Designing a minibinder against TsaE

Target sequence: MEVVAPLVDVESVAKSVIASVRKSAGESAVILLYGELAAGKTTLVSKIVELLGGGVATSPTFSLQQCYGAKLFHYDFYRVDFEEILSLGLIDEFEKSGWHFVEWADKELKVLLLDAGFTLFELNIEASGTKERKYRLKAIDA

Starting design: SKEERKEERRELLRRISRDMRKAFSSGGDKDALREFLRKYRSSKSFDSSYSPEAKALIDRFARLVERRLYALSQ

Folding the sequences together gives this model.
Amino acid sequence: MEVVAPLVDVESVAKSVIASVRKSAGESAVILLYGELAAGKTTLVSKIVELLGGGVATSPTFSLQQCYGAKLFHYDFYRVDFEEILSLGLIDEFEKSGWHFVEWADKELKVLLLDAGFTLFELNIEASGTKERKYRLKAIDA
Amino acid sequence: SKEERKEERRELLRRISRDMRKAFSSGGDKDALREFLRKYRSSKSFDSSYSPEAKALIDRFARLVERRLYALSQ
């Protein structure tokens, strides 16, 4: 999936992401979000959570994880490295059934999740002119 | 099957993650870290049972334990 959309149109992008993940993933998936600071990663995840009935999302920057019901999880690893993620037992959280949205995952975490057989997607958000973003979602095969 | 192989890697991940956290919780006990490495770096562990993906998982955790052991030796 690849979409160029205005920033104000995040809901249509969120619907497209939901549809694409449902087509490929079944009940569980890990979605790694890439983009510069302020690219709109948290805004997109918040809209997805809202559309899936998870209520109003709050940023997980300080808590590392926010859970929305039993099936939606949002992570922000900006402030932690790979060793801390493993030492805190956060890798065990990805075993929970549902969708896991991960901001700021490092390369070692991605490769570990692939090696362990998790269903992975990458979602890239790039600036496209002054008021638009380019969104690209792809499934990553192990 | 492919699903069975994924579940085997998931079981390994759960076990090795737990073992590493236990070794780290020993408060700098080098013997706990060495015991982890004996379990996961033995030639028997690498020789026969593990797929390349499972060996990669083991290597990632073992490298972290090796770095911690080296740091405690400085």
């Amino acid at each position: 999936m690849e979409v160029v959309a205005p920033l104000v149109d995040v809901e249509s992008v969120a619907k497209s992401v939901i549809a694409s993940v449902r087509k490929s993933a079944g009940e569980s998936a890990v979605i790694l979000l890439y983009g510069e600071l302020a690219a709109g990663k948290t805004t997109l995840v918040s809209k997805i959570v809202e559309l899936l009935g998870g209520g109003v999302a709050t940023s997980p920057t300080f808590s590392l994880q926010q859970c929305y019901g039993a099936k939606l999880f949002h992570y922000d690893f900006y402030r932690v490295d790979f060793e801390e993620i493993l030492s805190l037992g956060l890798i065990d959280e990805f075993e929970k059934s549902g969708w896991h949205f991960v901001e700021w995952a490092d390369k070692e975490l991605k490769v570990l999740l692939l090696d362990a057989g998790f269903t992975l997607f990458e979602l890239n958000i790039e600036a496209s002119g002054t008021k638009e973003r380019k969104y690209r979602l792809k499934a990553i095969d192990a | 099957s492919k699903e069975e192989r994924k579940e085997e890697r998931r079981e390994l991940l759960r076990r090795i993650s737990r073992d590493m956290r236990k070794a780290f919780s020993s408060g700098g006990d080098k013997d706990a870290l060495r015991e982890f490495l004996r379990k996961y770096r033995s030639s028997k562990s690498f020789d026969s049972s593990y797929s390349p993906e499972a060996k990669a998982l083991i290597d990632r955790f073992a490298r972290l334990v090796e770095r911690r052991l080296y740091a405690l030796s400085q």

The target is TsaE, a tRNA threonylcarbamoyladenosine biosynthesis protein from Campylobacterota. Its site combines hydrophobic residues (Phe82, Leu86, Ile91, Val111, Leu112, Ala116) with acidic ones (Glu83, Asp92, Glu95, Glu108, Asp115), all in helices, while loops supply Gly89, Gly117 and Phe118. The 74-residue binder meets it with helices 1 and 3. Every structure and outcome here is computed, and none is measured.

Edits are always to the binder, and the residues they touch are the target's. Each candidate is made from, and compared with, the current lead, which begins as the starting design.

1. Problem: In helix 1, Arg9 hydrogen-bonds to the Asp115 backbone and touches Ala116, while Arg21 meets Ser87 and Gly89 and forms a salt bridge with Asp92. Does Arg9Met + Arg21Lys strengthen, weaken or preserve binding? Solution: It weakens it, by this estimate. Met9 only rests against Asp115, and Lys21 keeps only Gly89. Losing the hydrogen bond, the salt bridge or both probably explains the drop.

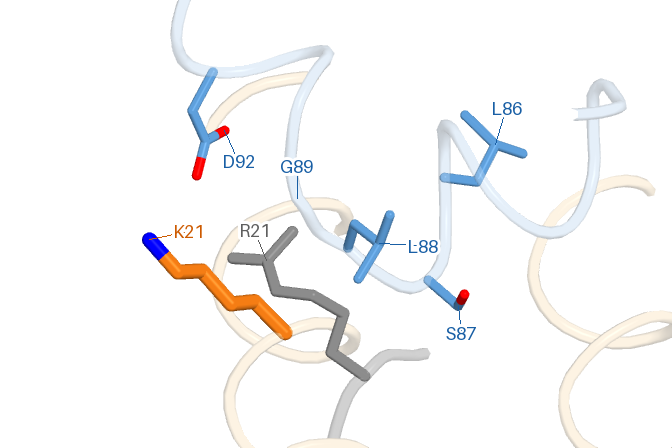
Arg21Lys near target Ser87, Gly89 and Asp92, with the old side chain gray, the new one orange and target residues blue. The close-ups each come from a single predicted structure, whose polar contacts are dashed; a bond that most other predictions lack is treated as absent in the text.

2. Problem: Phe61, in helix 3, lies against Leu86 and Leu112. Claim: Phe61Tyr makes a better binder. Agree or disagree? Solution: Disagree; it is predicted to bind far worse, and no reliable complex emerges. Tyrosine adds only a hydroxyl, which suggests that this greasy spot lacks the room or the partner for a polar group.

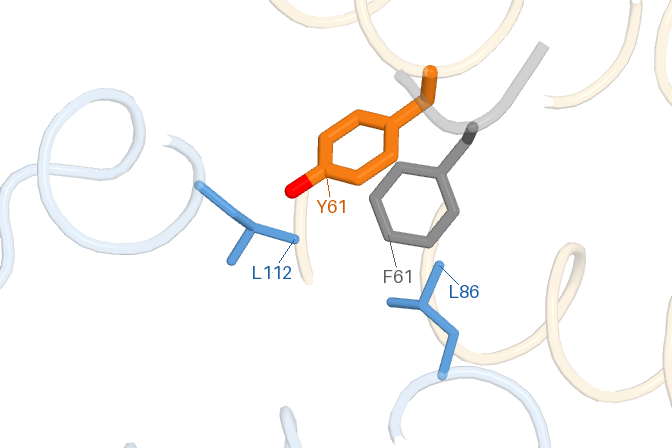
Phe61Tyr with target Leu86 and Leu112.

3. Problem: Arg10 and Arg14 pair with Glu95, and Arg10 also touches Phe118 and hydrogen-bonds to the Ala116 and Gly117 backbone. In helix 3, Arg60 contacts Val111 and Leu112 and pairs with Asp115, while Leu64 meets Glu83 and Leu86. Would Arg10Lys + Arg14Lys + Arg60Asp + Leu64Lys be a stronger or weaker candidate? Solution: Far weaker, the prediction says, with no dependable placement. Lysine offers fewer hydrogen-bond donors than arginine, Asp60 would face an acidic surface, and Lys64 would bring charge to Leu86. Any of these could be responsible.

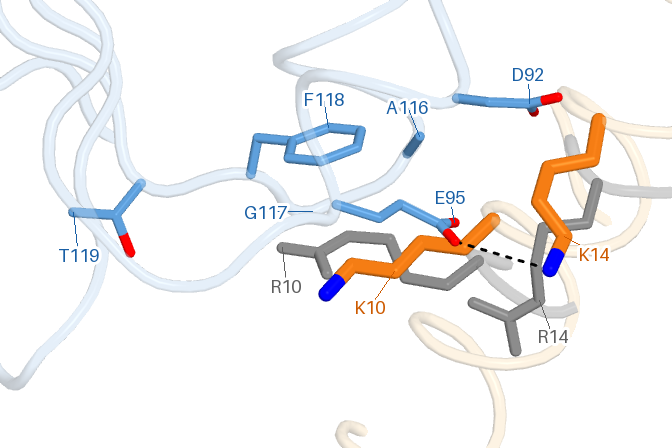
Arg10Lys and Arg14Lys near target Glu95, Ala116, Gly117 and Phe118.

4. Problem: Lys6, early in helix 1, touches Gly117, beside Arg10's bonds to Glu95 and the target backbone. Is Lys6Arg + Arg10Leu predicted to bind more strongly? Solution: No, much more weakly, and its position on the target is uncertain. Leucine can make none of Arg10's polar bonds, so it is the likelier cause, though neither edit is tried alone.

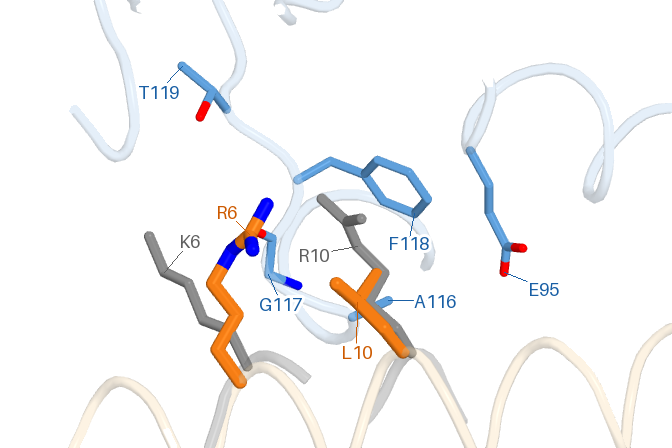
Arg10Leu and Lys6Arg near target Glu95, Gly117 and Phe118.

5. Problem: Arg9 and Glu53 both contact Asp115, while Phe61 and Leu64 share Leu86. Is Arg9Lys + Glu53Asp + Phe61Tyr + Leu64Ile worth pursuing for binding? Solution: No, it is expected to bind far worse and yields no trustworthy complex. Phe61Tyr does this by itself, so the result says little about the other edits.

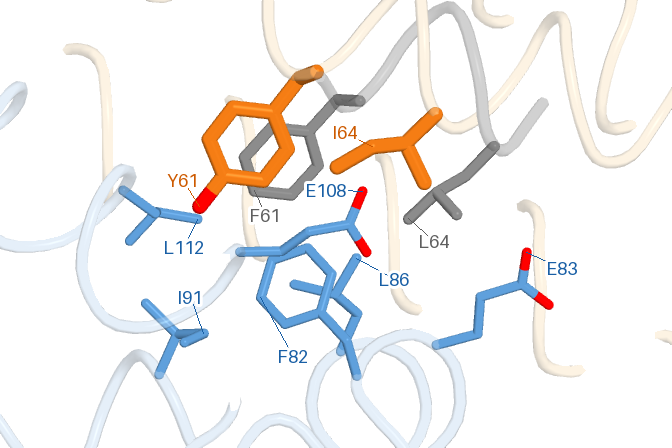
Leu64Ile and Phe61Tyr near target Phe82, Glu83, Leu86 and Leu112.

6. Problem: Ala56, in helix 3, only grazes Asp115. What is your best estimate of the effect of Ala56Gly on binding? Solution: It strengthens it, by this estimate, and the candidate becomes the current lead. Gly56 still just brushes Asp115, the binder's Leu57 now reaches Leu112, and Arg60 loses its salt bridge with Asp115. Glycine usually destabilizes a helix, but removing the methyl may let this one settle more favorably.

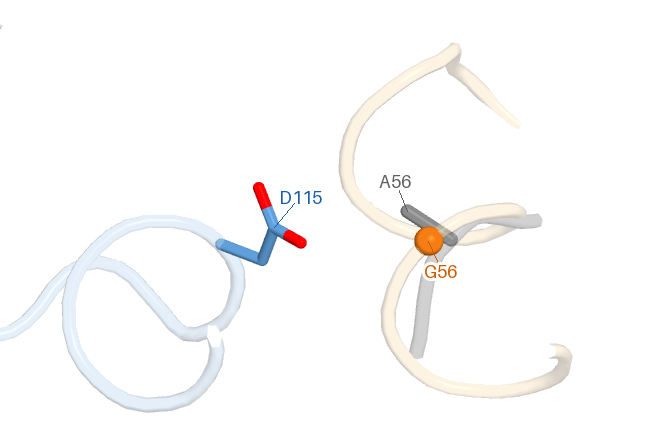
Ala56Gly beside target Asp115.

7. Problem: Phe61 still sits against Leu86 and Leu112. Claim: Phe61Glu improves on the current lead. Agree or disagree? Solution: Disagree; computed binding is far worse, with no credible bound arrangement. Burying a carboxylate between leucines is costly. Together with the tyrosine result, this suggests the position needs a wholly nonpolar side chain.

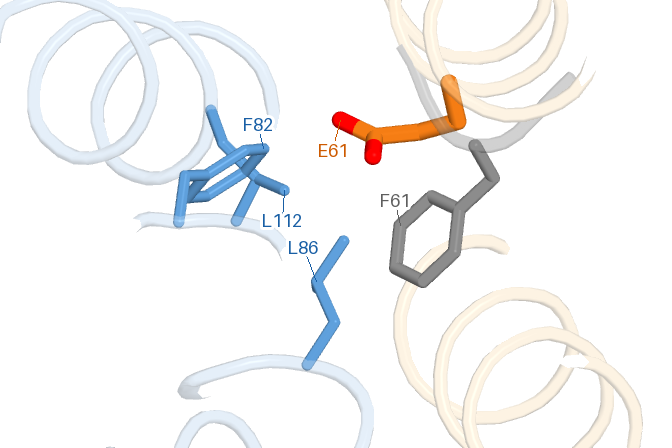
Phe61Glu with target Phe82, Leu86 and Leu112.

8. Problem: Ser17, in helix 1, lightly touches Ile91 and Asp92, and Gly56 skims Asp115. Would Ser17Lys + Gly56Lys bind more strongly or more weakly? Solution: Far more weakly, as modelled. Lys17 does lie against Ile91 and pair with Asp92, and Lys56 reaches Asp115. However, the binder loses Arg10's bond to Ala116, Met20's contact with Leu86 and Leu57's with Leu112. Long side chains in place of small ones may pry the helices away, outweighing the charge attraction.

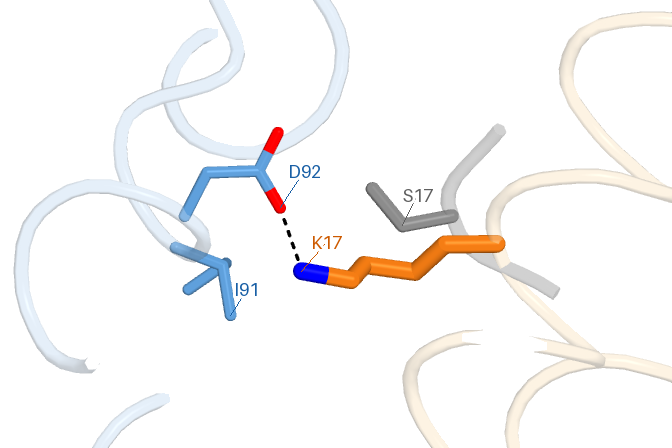
Ser17Lys beside target Ile91 and Asp92.

9. Problem: Arg63, in helix 3, forms a salt bridge with Glu108. Is Arg63Ala predicted to bind more strongly? Solution: No, it appears comparable, and the edit is not kept. Ala63 makes no lasting contact, so the bridge seems dispensable, perhaps because Arg60 also pairs with Glu108 in the current lead.

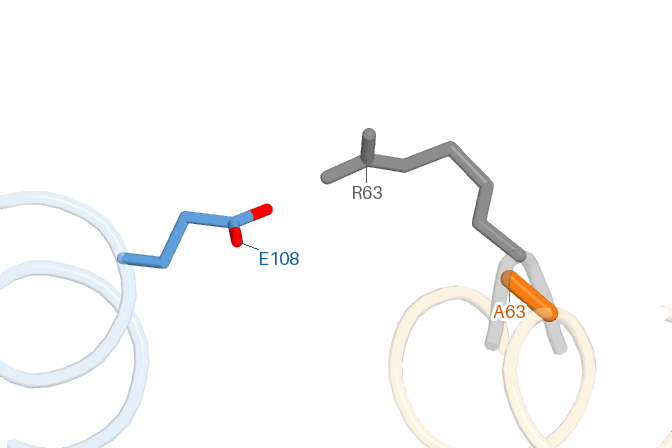
Arg63Ala with target Glu108.

10. Problem: Glu53 touches Asp115, while Arg60 lies along Phe82, Val111 and Leu112 and pairs with Glu108. Is Glu53Gln + Arg60Gln worth pursuing? Solution: Yes, it is predicted to bind better and becomes the current lead. Gln53 keeps the Asp115 contact without a like charge. Gln60 stays against Phe82 and Leu112 and hydrogen-bonds to the backbone of Glu108 and Leu112. A neutral amide may suit these hydrophobic surroundings, though this candidate cannot separate the edits.

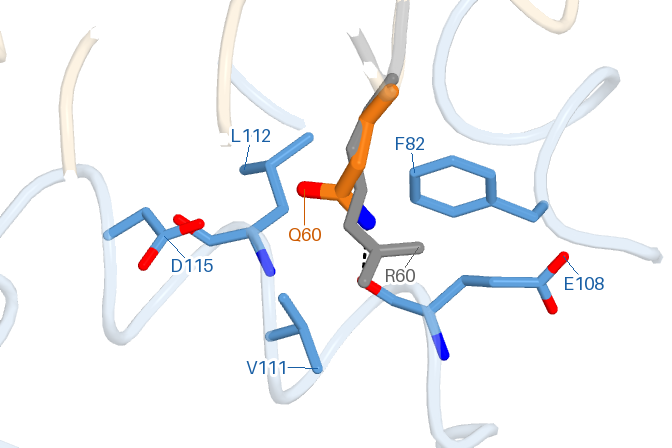
Arg60Gln among target Phe82, Glu108, Val111, Leu112 and Asp115.

11. Problem: Toward the end of helix 3, Leu64 contacts Phe82, Glu83 and Leu86, and Arg68 forms a salt bridge with Glu83. Does Leu64Met + Arg68Leu strengthen, weaken or preserve binding? Solution: It weakens it greatly, by this estimate. Met64 misses Phe82, Leu68 has no stable partner, and the binder's Arg21 slips off Ser87 and Gly89. Poorer packing and the missing charge pair may both contribute.

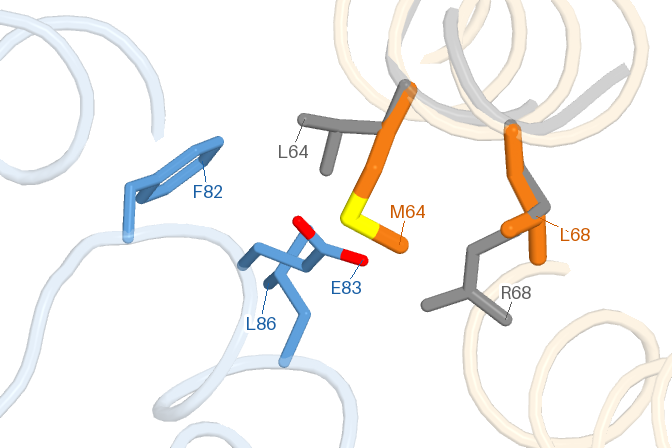
Leu64Met and Arg68Leu near target Phe82, Glu83 and Leu86.

12. Problem: Met20, in helix 1, rests against Leu86. Claim: Met20Leu makes a better binder. Agree or disagree? Solution: Disagree; predicted binding is about equal, and the current lead stands. Leu20 makes the same contact, so either hydrophobic side chain seems to serve.

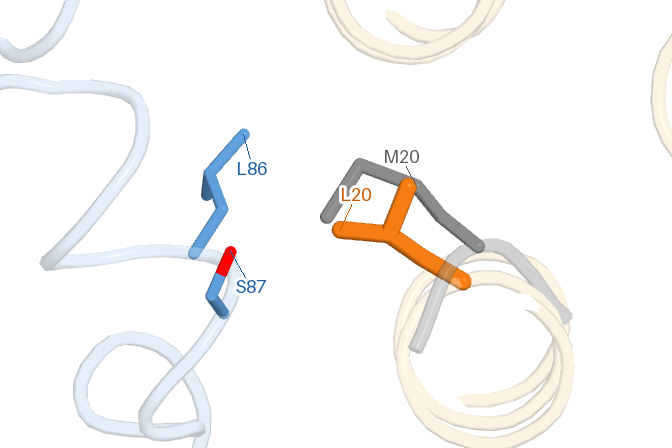
Met20Leu near target Leu86 and Ser87.

13. Problem: Leu13, in helix 1, nestles among Ile91, Leu112 and Phe118. Arg9 bonds to the Asp115 backbone, Arg21 pairs with Asp92, and Gly56 lies close to Asp115. Would Arg9Lys + Leu13Ala + Arg21Glu + Gly56Asp be a stronger or weaker candidate? Solution: Far weaker in the prediction, which cannot place it reliably. Alanine would leave a hydrophobic hollow unfilled, and both new acids would face aspartates. The individual costs remain unknown.

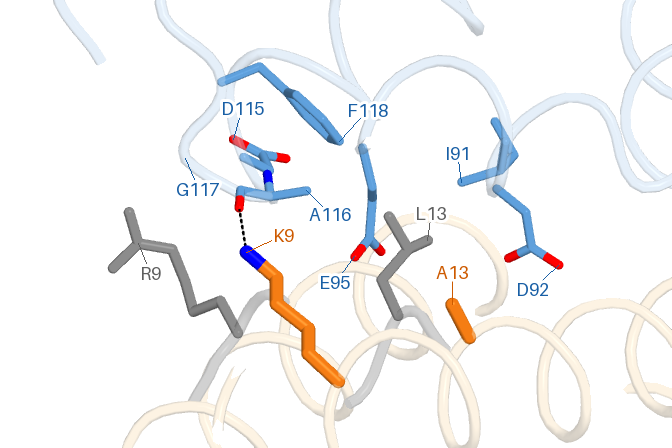
Leu13Ala and Arg9Lys near target Ile91, Asp115, Ala116 and Phe118.

14. Problem: Met20 touches Leu86, and Ser43, in helix 2, has no regular target contact. Leu57 meets Leu112, Asp115 and Ala116, while Leu64 meets Phe82, Glu83 and Leu86. Is Met20Leu + Ser43Met + Leu57Ile + Leu64Val predicted to bind more strongly? Solution: Yes, and it becomes the current lead. Ile57 and Val64 keep the same partners, Leu20 adds Ser87, and Met43 stays out of contact. Elsewhere on the binder, Ser17 now hydrogen-bonds to Asp92, Phe24 reaches Ser87, and Arg67 pairs with Glu108. The reshaped hydrophobic face may seat more snugly. Met20Leu alone changed little, and no single edit can be credited.

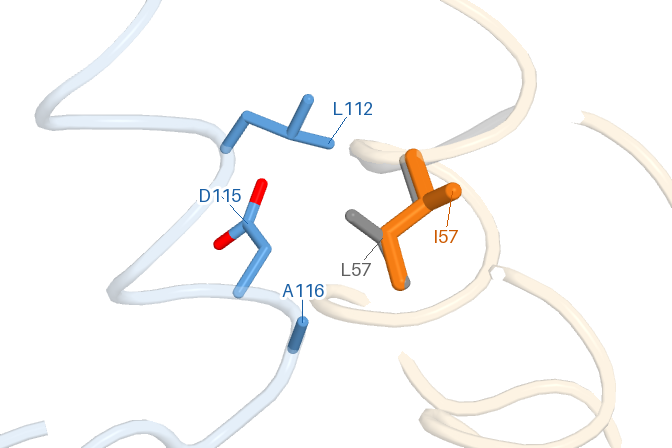
Leu57Ile against target Leu112, Asp115 and Ala116.

15. Problem: Gln53 touches Asp115. Is Gln53Glu, which restores the starting residue, worth pursuing? Solution: Not for binding, which is predicted to be about unchanged, so Gln53 stays. Glu53 makes the same contact. Charge seems to matter little here, which suggests that Arg60Gln supplied the gain in candidate 10, although the surrounding design has since changed.

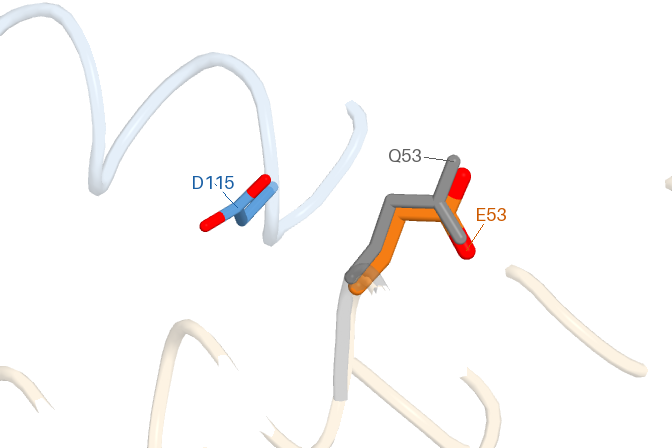
Gln53Glu beside target Asp115.

16. Problem: Arg10 pairs with Glu95, bonds to the Ala116 and Gly117 backbone and lies against Phe118. Arg67, in helix 3, pairs with Glu108. What is your best estimate for Arg10Ser + Arg67Gln? Solution: Binding weakens sharply, by this estimate. Ser10 scarcely reaches Glu95 and Ala116, and Gln67 holds no persistent contact. Every candidate replacing Arg10 fares far worse, which points to its reach and branched, charged tip, although each also carries other edits.

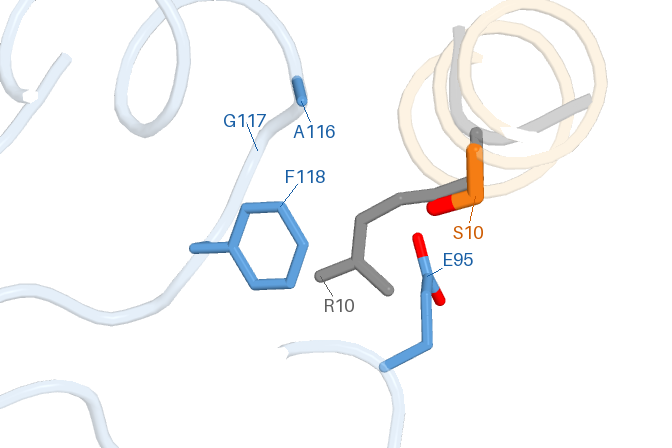
Arg10Ser near target Glu95, Ala116, Gly117 and Phe118.

17. Problem: Ser17 hydrogen-bonds to Asp92, and Gln53 touches Asp115. Claim: Ser17Lys + Gln53His binds better than the current lead. Agree or disagree? Solution: Disagree; it is computed to bind far worse, and the binder shifts on the target. Lys17 pairs with Glu108 instead, and His53 grazes Ser87. Arg10 loses its bond to Gly117, while Leu20 and Arg21 leave Ser87. As in candidate 8, lysine may be too large at position 17, though it is never tried alone.

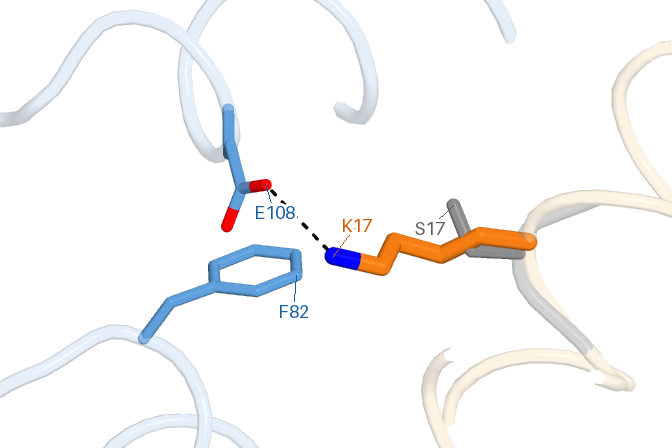
Ser17Lys with target Phe82 and Glu108, the old binder superimposed on the new pose.

The best design overall is candidate 14, carrying Met20Leu + Ser43Met + Glu53Gln + Ala56Gly + Leu57Ile + Arg60Gln + Leu64Val. It is predicted to bind far better than the starting design, and its interface is modelled with confidence.

Final design: SKEERKEERRELLRRISRDLRKAFSSGGDKDALREFLRKYRSMKSFDSSYSPQAKGIIDQFARVVERRLYALSQ

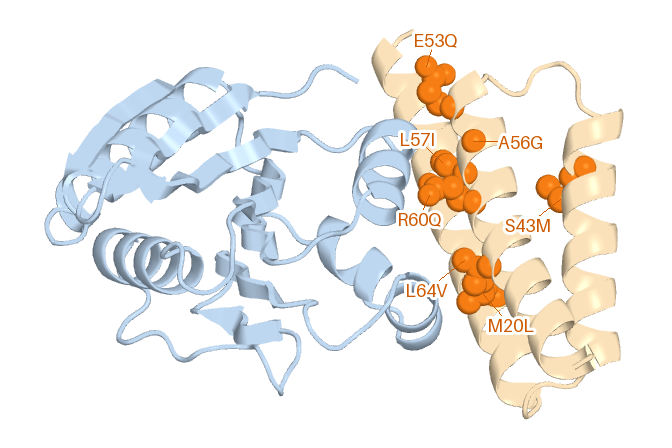
The whole final complex, with the target pale blue, the binder pale orange and side chains that differ from the start shown as orange spheres.

Against this target, the predictions favor a hydrophobic center with well-placed polar bonds around it. The binder's Phe61, against the target's Leu86 and Leu112, is the clearest requirement. Around it, binder positions 13, 20, 57 and 64 carry aliphatic side chains that cover the target's Phe82, Leu86, Ile91, Leu112 and Phe118. Small residues are favored at binder positions 17 and 56, and glutamine at 60, where it bonds to the target backbone.

At the rim, the predictions favor keeping the binder's Arg10, which engages the target's Glu95 and the backbone of Ala116 and Gly117. The binder's Arg9, Arg14, Arg21, Arg67 and Arg68 reach the target's Asp115 backbone, Glu95, Asp92, Glu108 and Glu83, respectively, though evidence for these arginines comes only from combined edits. Binder positions 53 and 63 appear tolerant. The changes to avoid are polar groups at 61 and, less certainly, replacing Arg10, shrinking Leu13 or crowding 17 and 56 with long side chains, even when they offer a new salt bridge.